# A nanobody against the Pam3 baseplate plug protein gp18

How do you hold on to a surface made largely of loops? Loops put greasy side chains right beside exposed backbone, so a binder has to cover the former without leaving the latter short of hydrogen bonds. That is our problem at this site on the cyanophage baseplate Pam3 plug gp18 domain-containing protein. Nothing here is measured: structures and binding effects alike are computed predictions.

Here is the target: MITISMTDANDFYESVIIDTVQFNLHFAWNDHSQSWSMDVRDSQNTDIVRGIALVPNFPLLHQYRRHAGLPGGEFVAVITSPVTGNEKIGRTDFITGKASMVYIPEAELNDIMASTV

And here is our starting nanobody: ELQLVESGGGLVQAGGSLTVSCAASGFTIGLFRVGWSRQAPGKERELVAAISLTGYIEYADTVKGRFTISRDNAKNTLYLQMNSLKPEDTAMYYCAKQEAENGGPAFYWGQGTQVTVSG

Predicted complex (target, then binder):
Amino acid sequence: MITISMTDANDFYESVIIDTVQFNLHFAWNDHSQSWSMDVRDSQNTDIVRGIALVPNFPLLHQYRRHAGLPGGEFVAVITSPVTGNEKIGRTDFITGKASMVYIPEAELNDIMASTV
Amino acid sequence: ELQLVESGGGLVQAGGSLTVSCAASGFTIGLFRVGWSRQAPGKERELVAAISLTGYIEYADTVKGRFTISRDNAKNTLYLQMNSLKPEDTAMYYCAKQEAENGGPAFYWGQGTQVTVSG
Repeated sequence: MITISMTDANDFYESVIIDTVQFNLHFAWNDHSQSWSMDVRDSQNTDIVRGIALVPNFPLLHQYRRHAGLPGGEFVAVITSPVTGNEKIGRTDFITGKASMVYIPEAELNDIMASTV
Repeated sequence: ELQLVESGGGLVQAGGSLTVSCAASGFTIGLFRVGWSRQAPGKERELVAAISLTGYIEYADTVKGRFTISRDNAKNTLYLQMNSLKPEDTAMYYCAKQEAENGGPAFYWGQGTQVTVSG
């Protein structure tokens, strides 16, 4: 599991290396909708997928499996939420530590899918 | 077609134990946040236990220490072991899967299994 650095800004880039491949992630906060989104771009800064809503504790790439060039694992915006767990991620939640952006490598996903917890 | 089928409910004496099960189909249970909700007559539905795709487990305060959520990803099945049952635990118990709607979290529910605690 890889933690992705988040910046205290409404709009920023994070470069990440996943299985020796560089991806450029673009994060944006929309003040009108009060929500975060992510674009996934390749190492040449070409869009692979745009406008992924940061739904908490959800496999963010699940709906985009057919897009060529995506990493084989999964991005997750992790929060420790109350059991009722229906909150969106707030503007500062990645900074205060309430939320964390992670990447789960494909091998770890396969281990999770094979395990009993 | 996505389905959640609960089973294992029944009548049990206060202080007793019961395990309920949820067979999932149409999705891989280990890739999503899943859990158990309950609804007693005249009350709102409440999520009492959840396990995330990262393996993080949360319980409602009212069941913490008495209930244990678990999953068997090979069988695509979710469990709730309920110990030290109380009459106030009487409810319809629903399996739950987190969805995403309109850019936010939502839940899909099964049909439920009745748990009745007497005494």

Numbering runs sequentially along each chain, with no antibody scheme, and all mutations are in the binder.

At the outset, binder Phe32 lies against target Phe58, Pro59 and His62, while binder Arg33 hydrogen-bonds to the backbone of target Val83 in another loop. The binder's framework residues Arg71 and Asn73 hold the target's C-terminal end. Each mutant is built on the current lead, meaning the best design so far.

## CDR3 and the target's loops

We begin with Gly104Leu, which is likely beneficial for binding, relative to the starting design. The glycine only grazes target Val55 and Lys88, whereas leucine rests against Lys88. Lysine has a long hydrocarbon stem beneath its charge, which plausibly gives leucine something to cover. This mutant becomes the current lead.

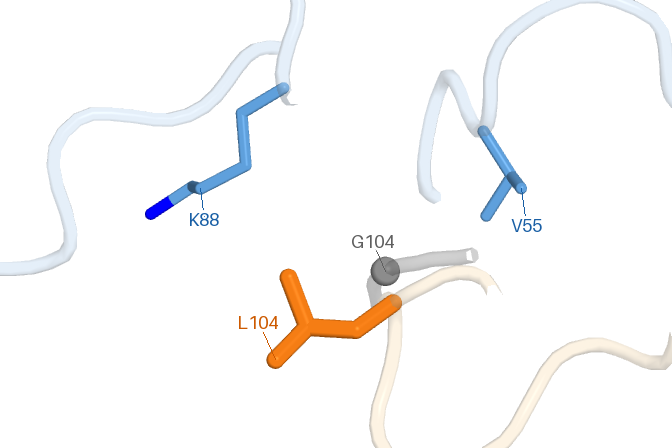
Gly104Leu near target Val55 and Lys88, with the old residue in gray, the new side chain in orange and target residues in blue. Dashes in these pictures mark polar contacts in a single prediction; the text counts only contacts that most of the models share.

A note on Leu31Pro with Pro105Asp: predicted binding goes down sharply. Binder Leu31 touches Leu109 and Met113 in the target's helix; proline keeps Met113 but trades Leu109 for target Pro59. Binder Asp105 gives up target Val55 and hydrogen-bonds to the backbone of target Asn86 and Glu87. Those bonds may not repay the cost of desolvating a charge, and adding or removing proline can reshape either loop. We keep neither mutation.

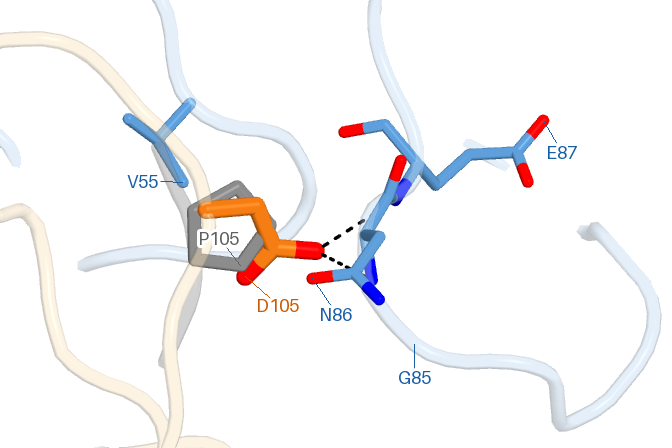
Pro105Asp beside target Val55, Asn86 and Glu87.

Binding by the Ala100Trp mutant is predicted to trail that of the current lead by a long way. Alanine sits against target Val55 and Phe58, but with tryptophan the binder cannot be placed reliably. The large indole may not fit here, though we have no new contacts to check that against. Alanine stays.

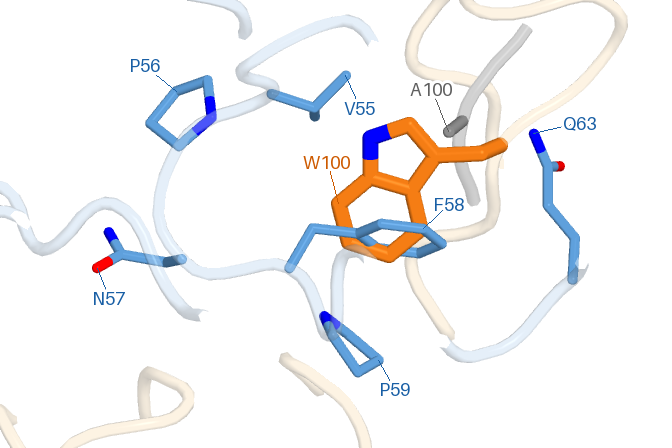
Ala100Trp laid onto the earlier design's pose, near target Val55, Pro56 and Phe58.

## CDR1 and CDR2, from the helix to the loops

As a variant of the current lead, Leu31Asp with Glu58Ala is a much weaker predicted binder. It puts a charge where binder Leu31 meets the hydrophobic target residues Leu109 and Met113, and removes the side chain that bonds to target Val83's backbone. Either could hurt, and no dependable model of the complex emerges. We set both aside.

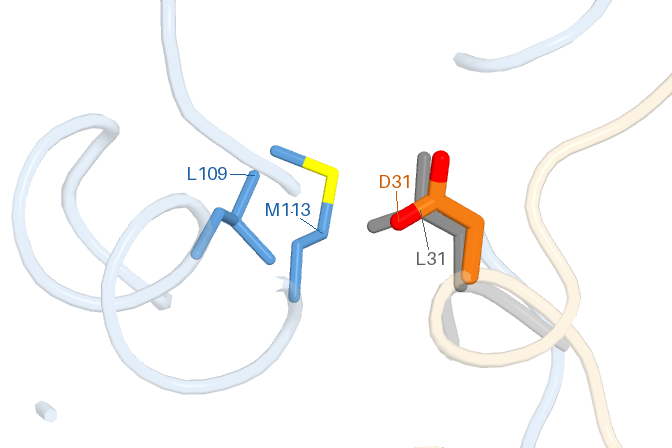
Leu31Asp laid onto the earlier design's pose, beside target Leu109 and Met113.

Now take the binder carrying Ser52Phe, Glu58Asn and Leu104Gly, which is predicted to underperform the current lead badly. Binder Ser52 has no steady partner, while phenylalanine reaches target Asn57 and Val83. But binder Asn58 loses the hydrogen bond to target Val83, and glycine lets go of target Lys88. The losses may outweigh the gain, although we cannot separate the three effects. The lead is unchanged.

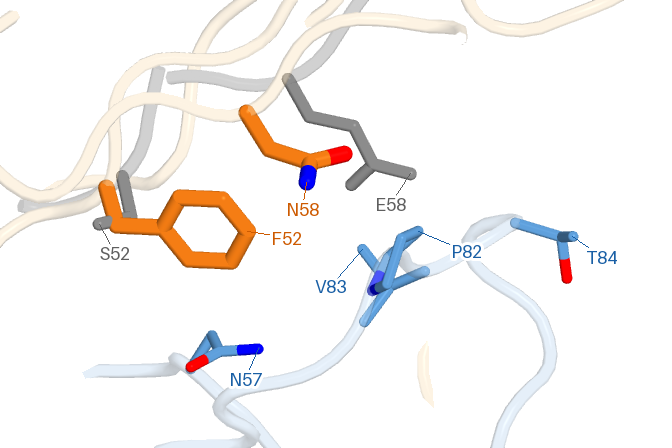
Glu58Asn and Ser52Phe with target Asn57, Pro82 and Val83.

Leu31Ser with Pro105Tyr is likely very detrimental to binding, relative to the current lead. Serine only skims target Pro59 and Met113, giving up leucine's hold on the helix. Tyrosine lies along target Asn86 and Glu87, where proline meets Val55 and Asn86, and binder Leu104 loses target Lys88. Lost hydrophobic contact is a reasonable explanation, and neither mutation goes forward.

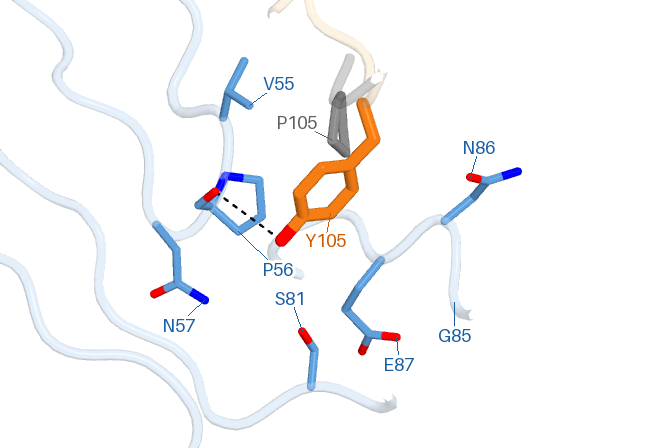
Pro105Tyr among target Val55, Asn86 and Glu87.

For Tyr56Lys with Leu104Gly, predicted binding goes down. Binder Tyr56 has no steady contact in this lead, and lysine merely brushes target Ile79 and Thr80. Glycine again surrenders the packing against target Lys88. Since that reverses our earlier gain, it probably explains at least part of the decline. We stay with the lead.

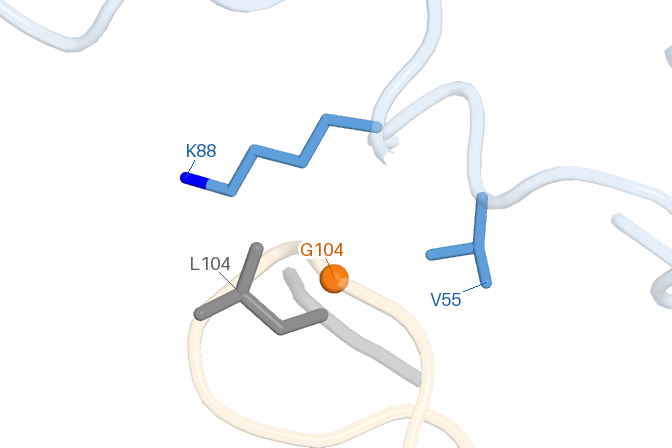
Leu104Gly near target Val55 and Lys88.

## Around target Phe58 and Val83

Modelled binding by the mutant with Phe32Ala and Gln98Asp falls far behind that of the current lead. Alanine removes the ring that covers target Phe58, Pro59 and His62. Aspartate is shorter than glutamine and lacks its amide donor, so it is unlikely to keep the bond to target Pro56's backbone. No trustworthy bound arrangement is found, and we discard the pair.

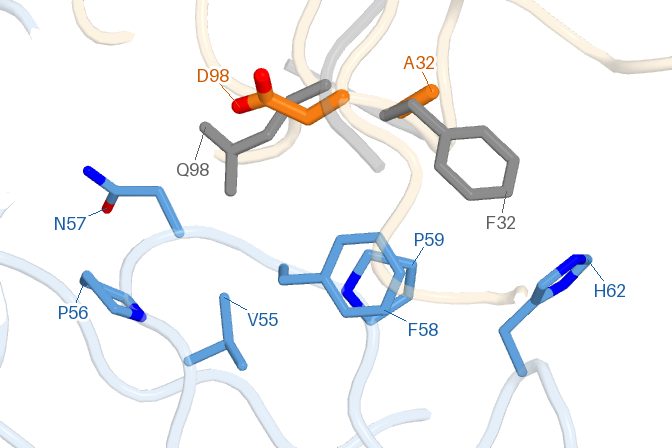
Gln98Asp and Phe32Ala laid onto the earlier design's pose, with target Pro56, Phe58, Pro59 and His62.

With Glu58Asp and Ala106Ser, we have a stronger predicted binder than the current lead. The shorter acid leans against target Val83 instead of hydrogen-bonding to its backbone, and binder position 106 has no steady contact before or after. The contacts do not explain this gain. Both mutations enter the lead.

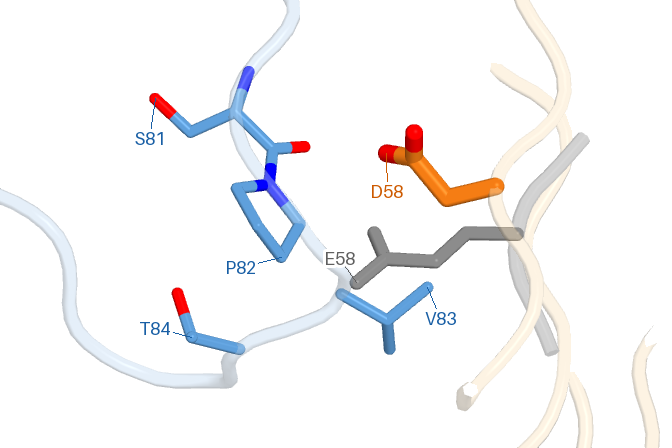
Glu58Asp beside target Ser81, Pro82, Val83 and Thr84.

Here is the binder carrying Ser52Phe, Thr54Ala and Ala100Tyr, which is predicted to outperform the current lead. Binder position 52 goes from no steady contact to touching target Asn57, Phe58 and Val76. Binder Ala54 meets target Ile112 in place of threonine's partners, Met1 and Val76. Binder Tyr100 keeps alanine's contacts with target Val55 and Phe58, and adds packing and a backbone hydrogen bond at target Pro56.

Nearby, binder Leu53 loses target Pro59 and Val76, while binder Leu31 gains Pro59 and Leu109. The new rings plausibly cover the target's Phe58 loop more fully, but credit belongs to the combination, and all three mutations go forward.

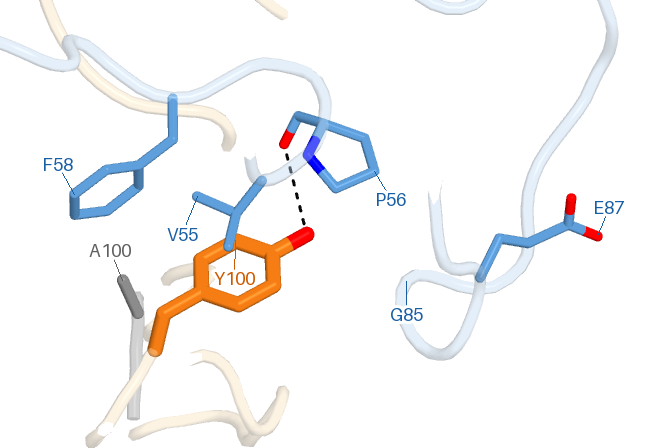
Ala100Tyr with target Val55, Pro56 and Phe58.

Arg33Leu with Phe52Asn is likely to be highly detrimental to binding, compared with this lead. Leucine touches target Asn57 and Pro82 but cannot make arginine's bond to target Val83. Asparagine hydrogen-bonds to target Asn57 while abandoning target Phe58 and Val76. Apparently we have put grease where a donor is useful, and an amide where a ring is useful. Neither is kept.

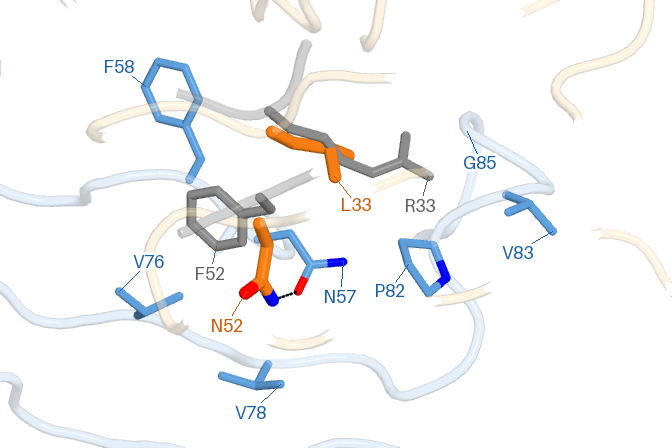
Phe52Asn and Arg33Leu among target Asn57, Phe58, Val76 and Val83.

## The edge at target Lys88

A note on Gly55Ala with Leu104Glu: computed binding goes up. Binder position 55 has no steady target contact either way. Binder Leu104 has by now lost its steady contact too, whereas glutamate forms a salt bridge with target Lys88. Elsewhere, binder Tyr56 gains target Thr80, and binder Asp58 hydrogen-bonds to target Ser81. Charge pairing is an attractive explanation, though it is not tested alone. Both mutations join the lead.

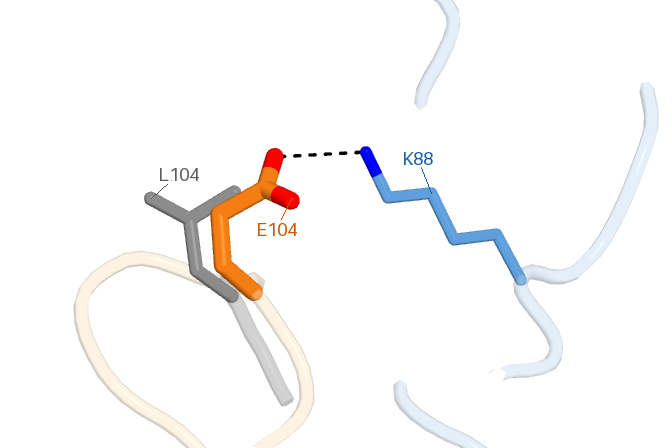
Leu104Glu beside target Lys88.

## Binder position 100 and the target's Pro56 loop

Predicted binding by the mutant with Arg33Ser, Ala54Phe and Tyr100Trp trails the current lead's by a wide margin. Serine bonds to the backbone of target Asn57 instead of Val83. Phenylalanine keeps target Ile112 and adds target Val76, Val78 and Ile104. Tryptophan retains tyrosine's packing but loses its bond to target Pro56. The extra hydrophobic contact seemingly cannot make up for what is disturbed, so the lead stands.

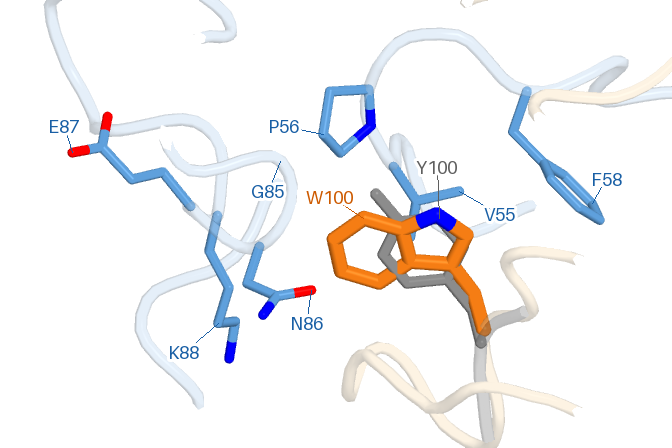
Tyr100Trp with target Val55, Pro56, Phe58 and the stretch from Gly85 to Lys88.

On its own, Tyr100Pro makes a far weaker predicted binder than the current lead. Proline still touches target Val55 and Phe58, but loses both the packing and the hydrogen bond at target Pro56. It also constrains the backbone, which may distort CDR3, and binder Leu31 and Tyr56 lose contacts as well. Tyrosine stays.

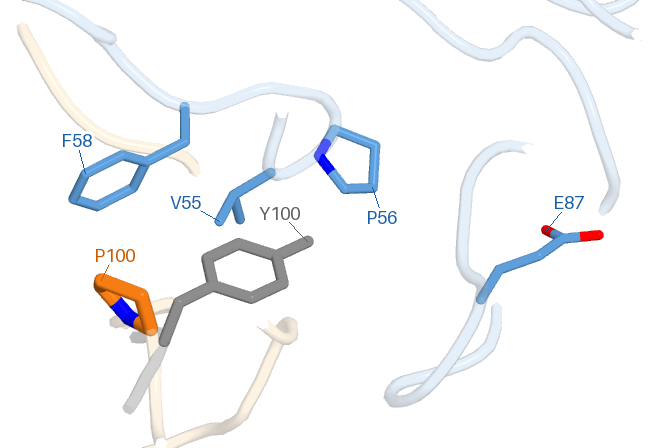
Tyr100Pro near target Val55, Pro56 and Phe58.

Consider the binder carrying Ala54Arg and Tyr100Ala, which is expected to underperform the current lead. Arginine preserves the contact with target Ile112. Alanine, like proline, keeps target Val55 and Phe58 but loses Pro56, and binder Arg33 comes away from target Val83. The drop is smaller than with proline, perhaps because alanine is easier on the backbone, though the second mutation clouds that comparison. We keep neither.

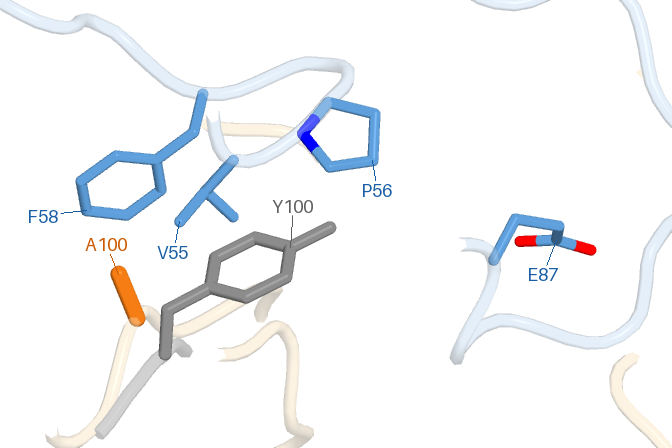
Tyr100Ala near target Val55, Pro56 and Phe58.

## The binder's aromatic rings and Arg33

Phe32Ile with Tyr56Arg is likely, relative to the current lead, to be very harmful to binding. Isoleucine keeps target Phe58 and Pro59 but misses His62; arginine keeps target Val78 but misses Thr80. Binder Leu31 also loses target Pro59 and His62, and binder Arg33 loses its backbone bond. The broad rings may therefore support their neighbours as well as their own contacts. Both rings remain.

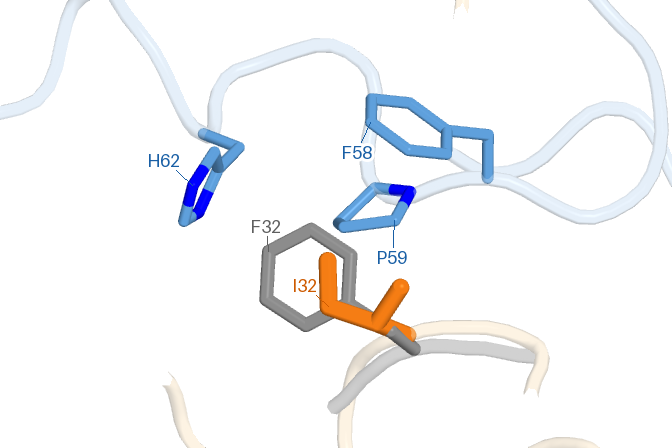
Phe32Ile against target Phe58, Pro59 and His62.

With Arg33Lys, predicted binding goes down steeply. Arginine lies against target Val83 and bonds to its backbone, whereas lysine makes only glancing contact with target Asn57 and Gly85. Binder Phe52 also loses target Phe58, and binder Asp58 and Gln98 lose their bonds to target Ser81 and Gly85, respectively. The charge is unchanged, so we infer that arginine's reach and its flat guanidinium group are what matter. We keep arginine.

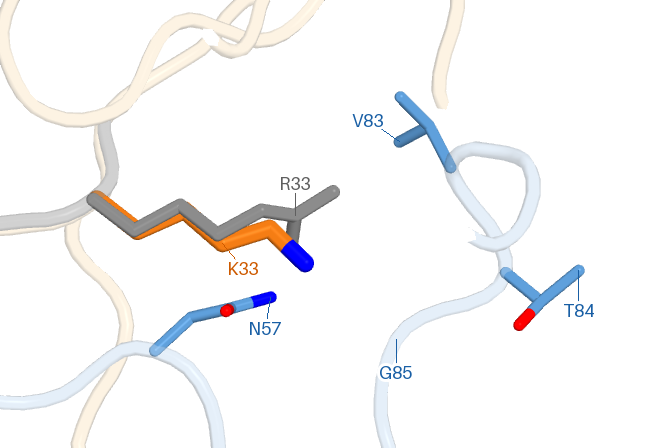
Arg33Lys among target Asn57, Val83, Thr84 and Gly85.

Binding by the mutant with Phe52Tyr and Tyr100Trp is predicted to lag far behind that of the current lead. Both new rings keep the old partners, including the bond to target Pro56, and binder Tyr52 adds a bond to target Phe58's backbone. These local contacts do not explain the drop. However, binder Arg33, Tyr56 and Asp58 lose interactions with target Val83, Thr80 and Ser81, respectively, so the larger rings may shift how the binder sits. Neither is adopted.

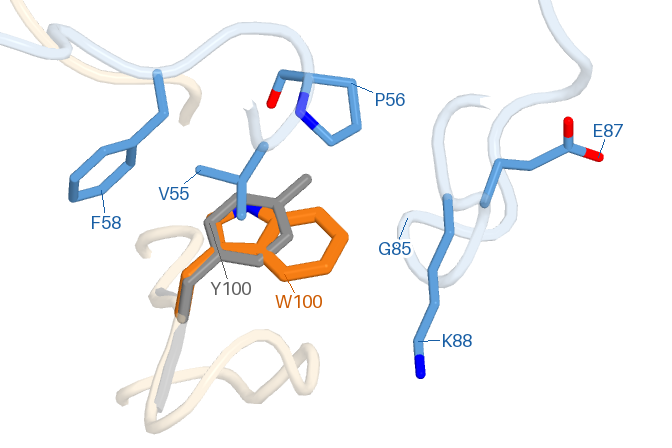
Tyr100Trp with target Val55, Pro56, Phe58, Gly85, Glu87 and Lys88.

## The whole interface

The best design overall carries Ser52Phe, Thr54Ala, Gly55Ala, Glu58Asp, Ala100Tyr, Gly104Glu and Ala106Ser. It is predicted to bind far better than the starting nanobody, and its interface is modelled with confidence.

Its sequence is: ELQLVESGGGLVQAGGSLTVSCAASGFTIGLFRVGWSRQAPGKERELVAAIFLAAYIDYADTVKGRFTISRDNAKNTLYLQMNSLKPEDTAMYYCAKQEYENGEPSFYWGQGTQVTVSG

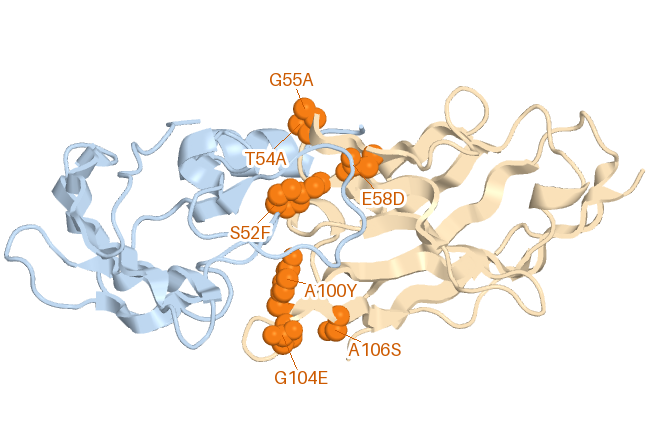
The whole final complex, with the target in pale blue, the binder in pale orange and side chains that differ from the start as orange spheres.

So what does this target want? The predictions favor aromatic rings at binder positions 32, 52 and 100, gathered around target Phe58: phenylalanine at the first two, and at the third a tyrosine that also bonds to target Pro56. They favor arginine at binder position 33, reaching the backbone of target Val83. Single mutations support Arg33 and Tyr100 directly, while the case for the phenylalanines comes from combinations.

Around that core, and also on combined evidence, the predictions favor leucine at binder position 31, tyrosine at 56, aspartate at 58 near target Ser81, and glutamate at 104 opposite target Lys88. Binder Arg71 and Asn73 still hold the target's tail, though no mutant tests them.

The predictions argue against tryptophan or proline at binder position 100 and against replacing Arg33, even with lysine. They also discourage glycine at 104, stripping the ring from 32, and any new contact that comes at the cost of the hold on either target loop.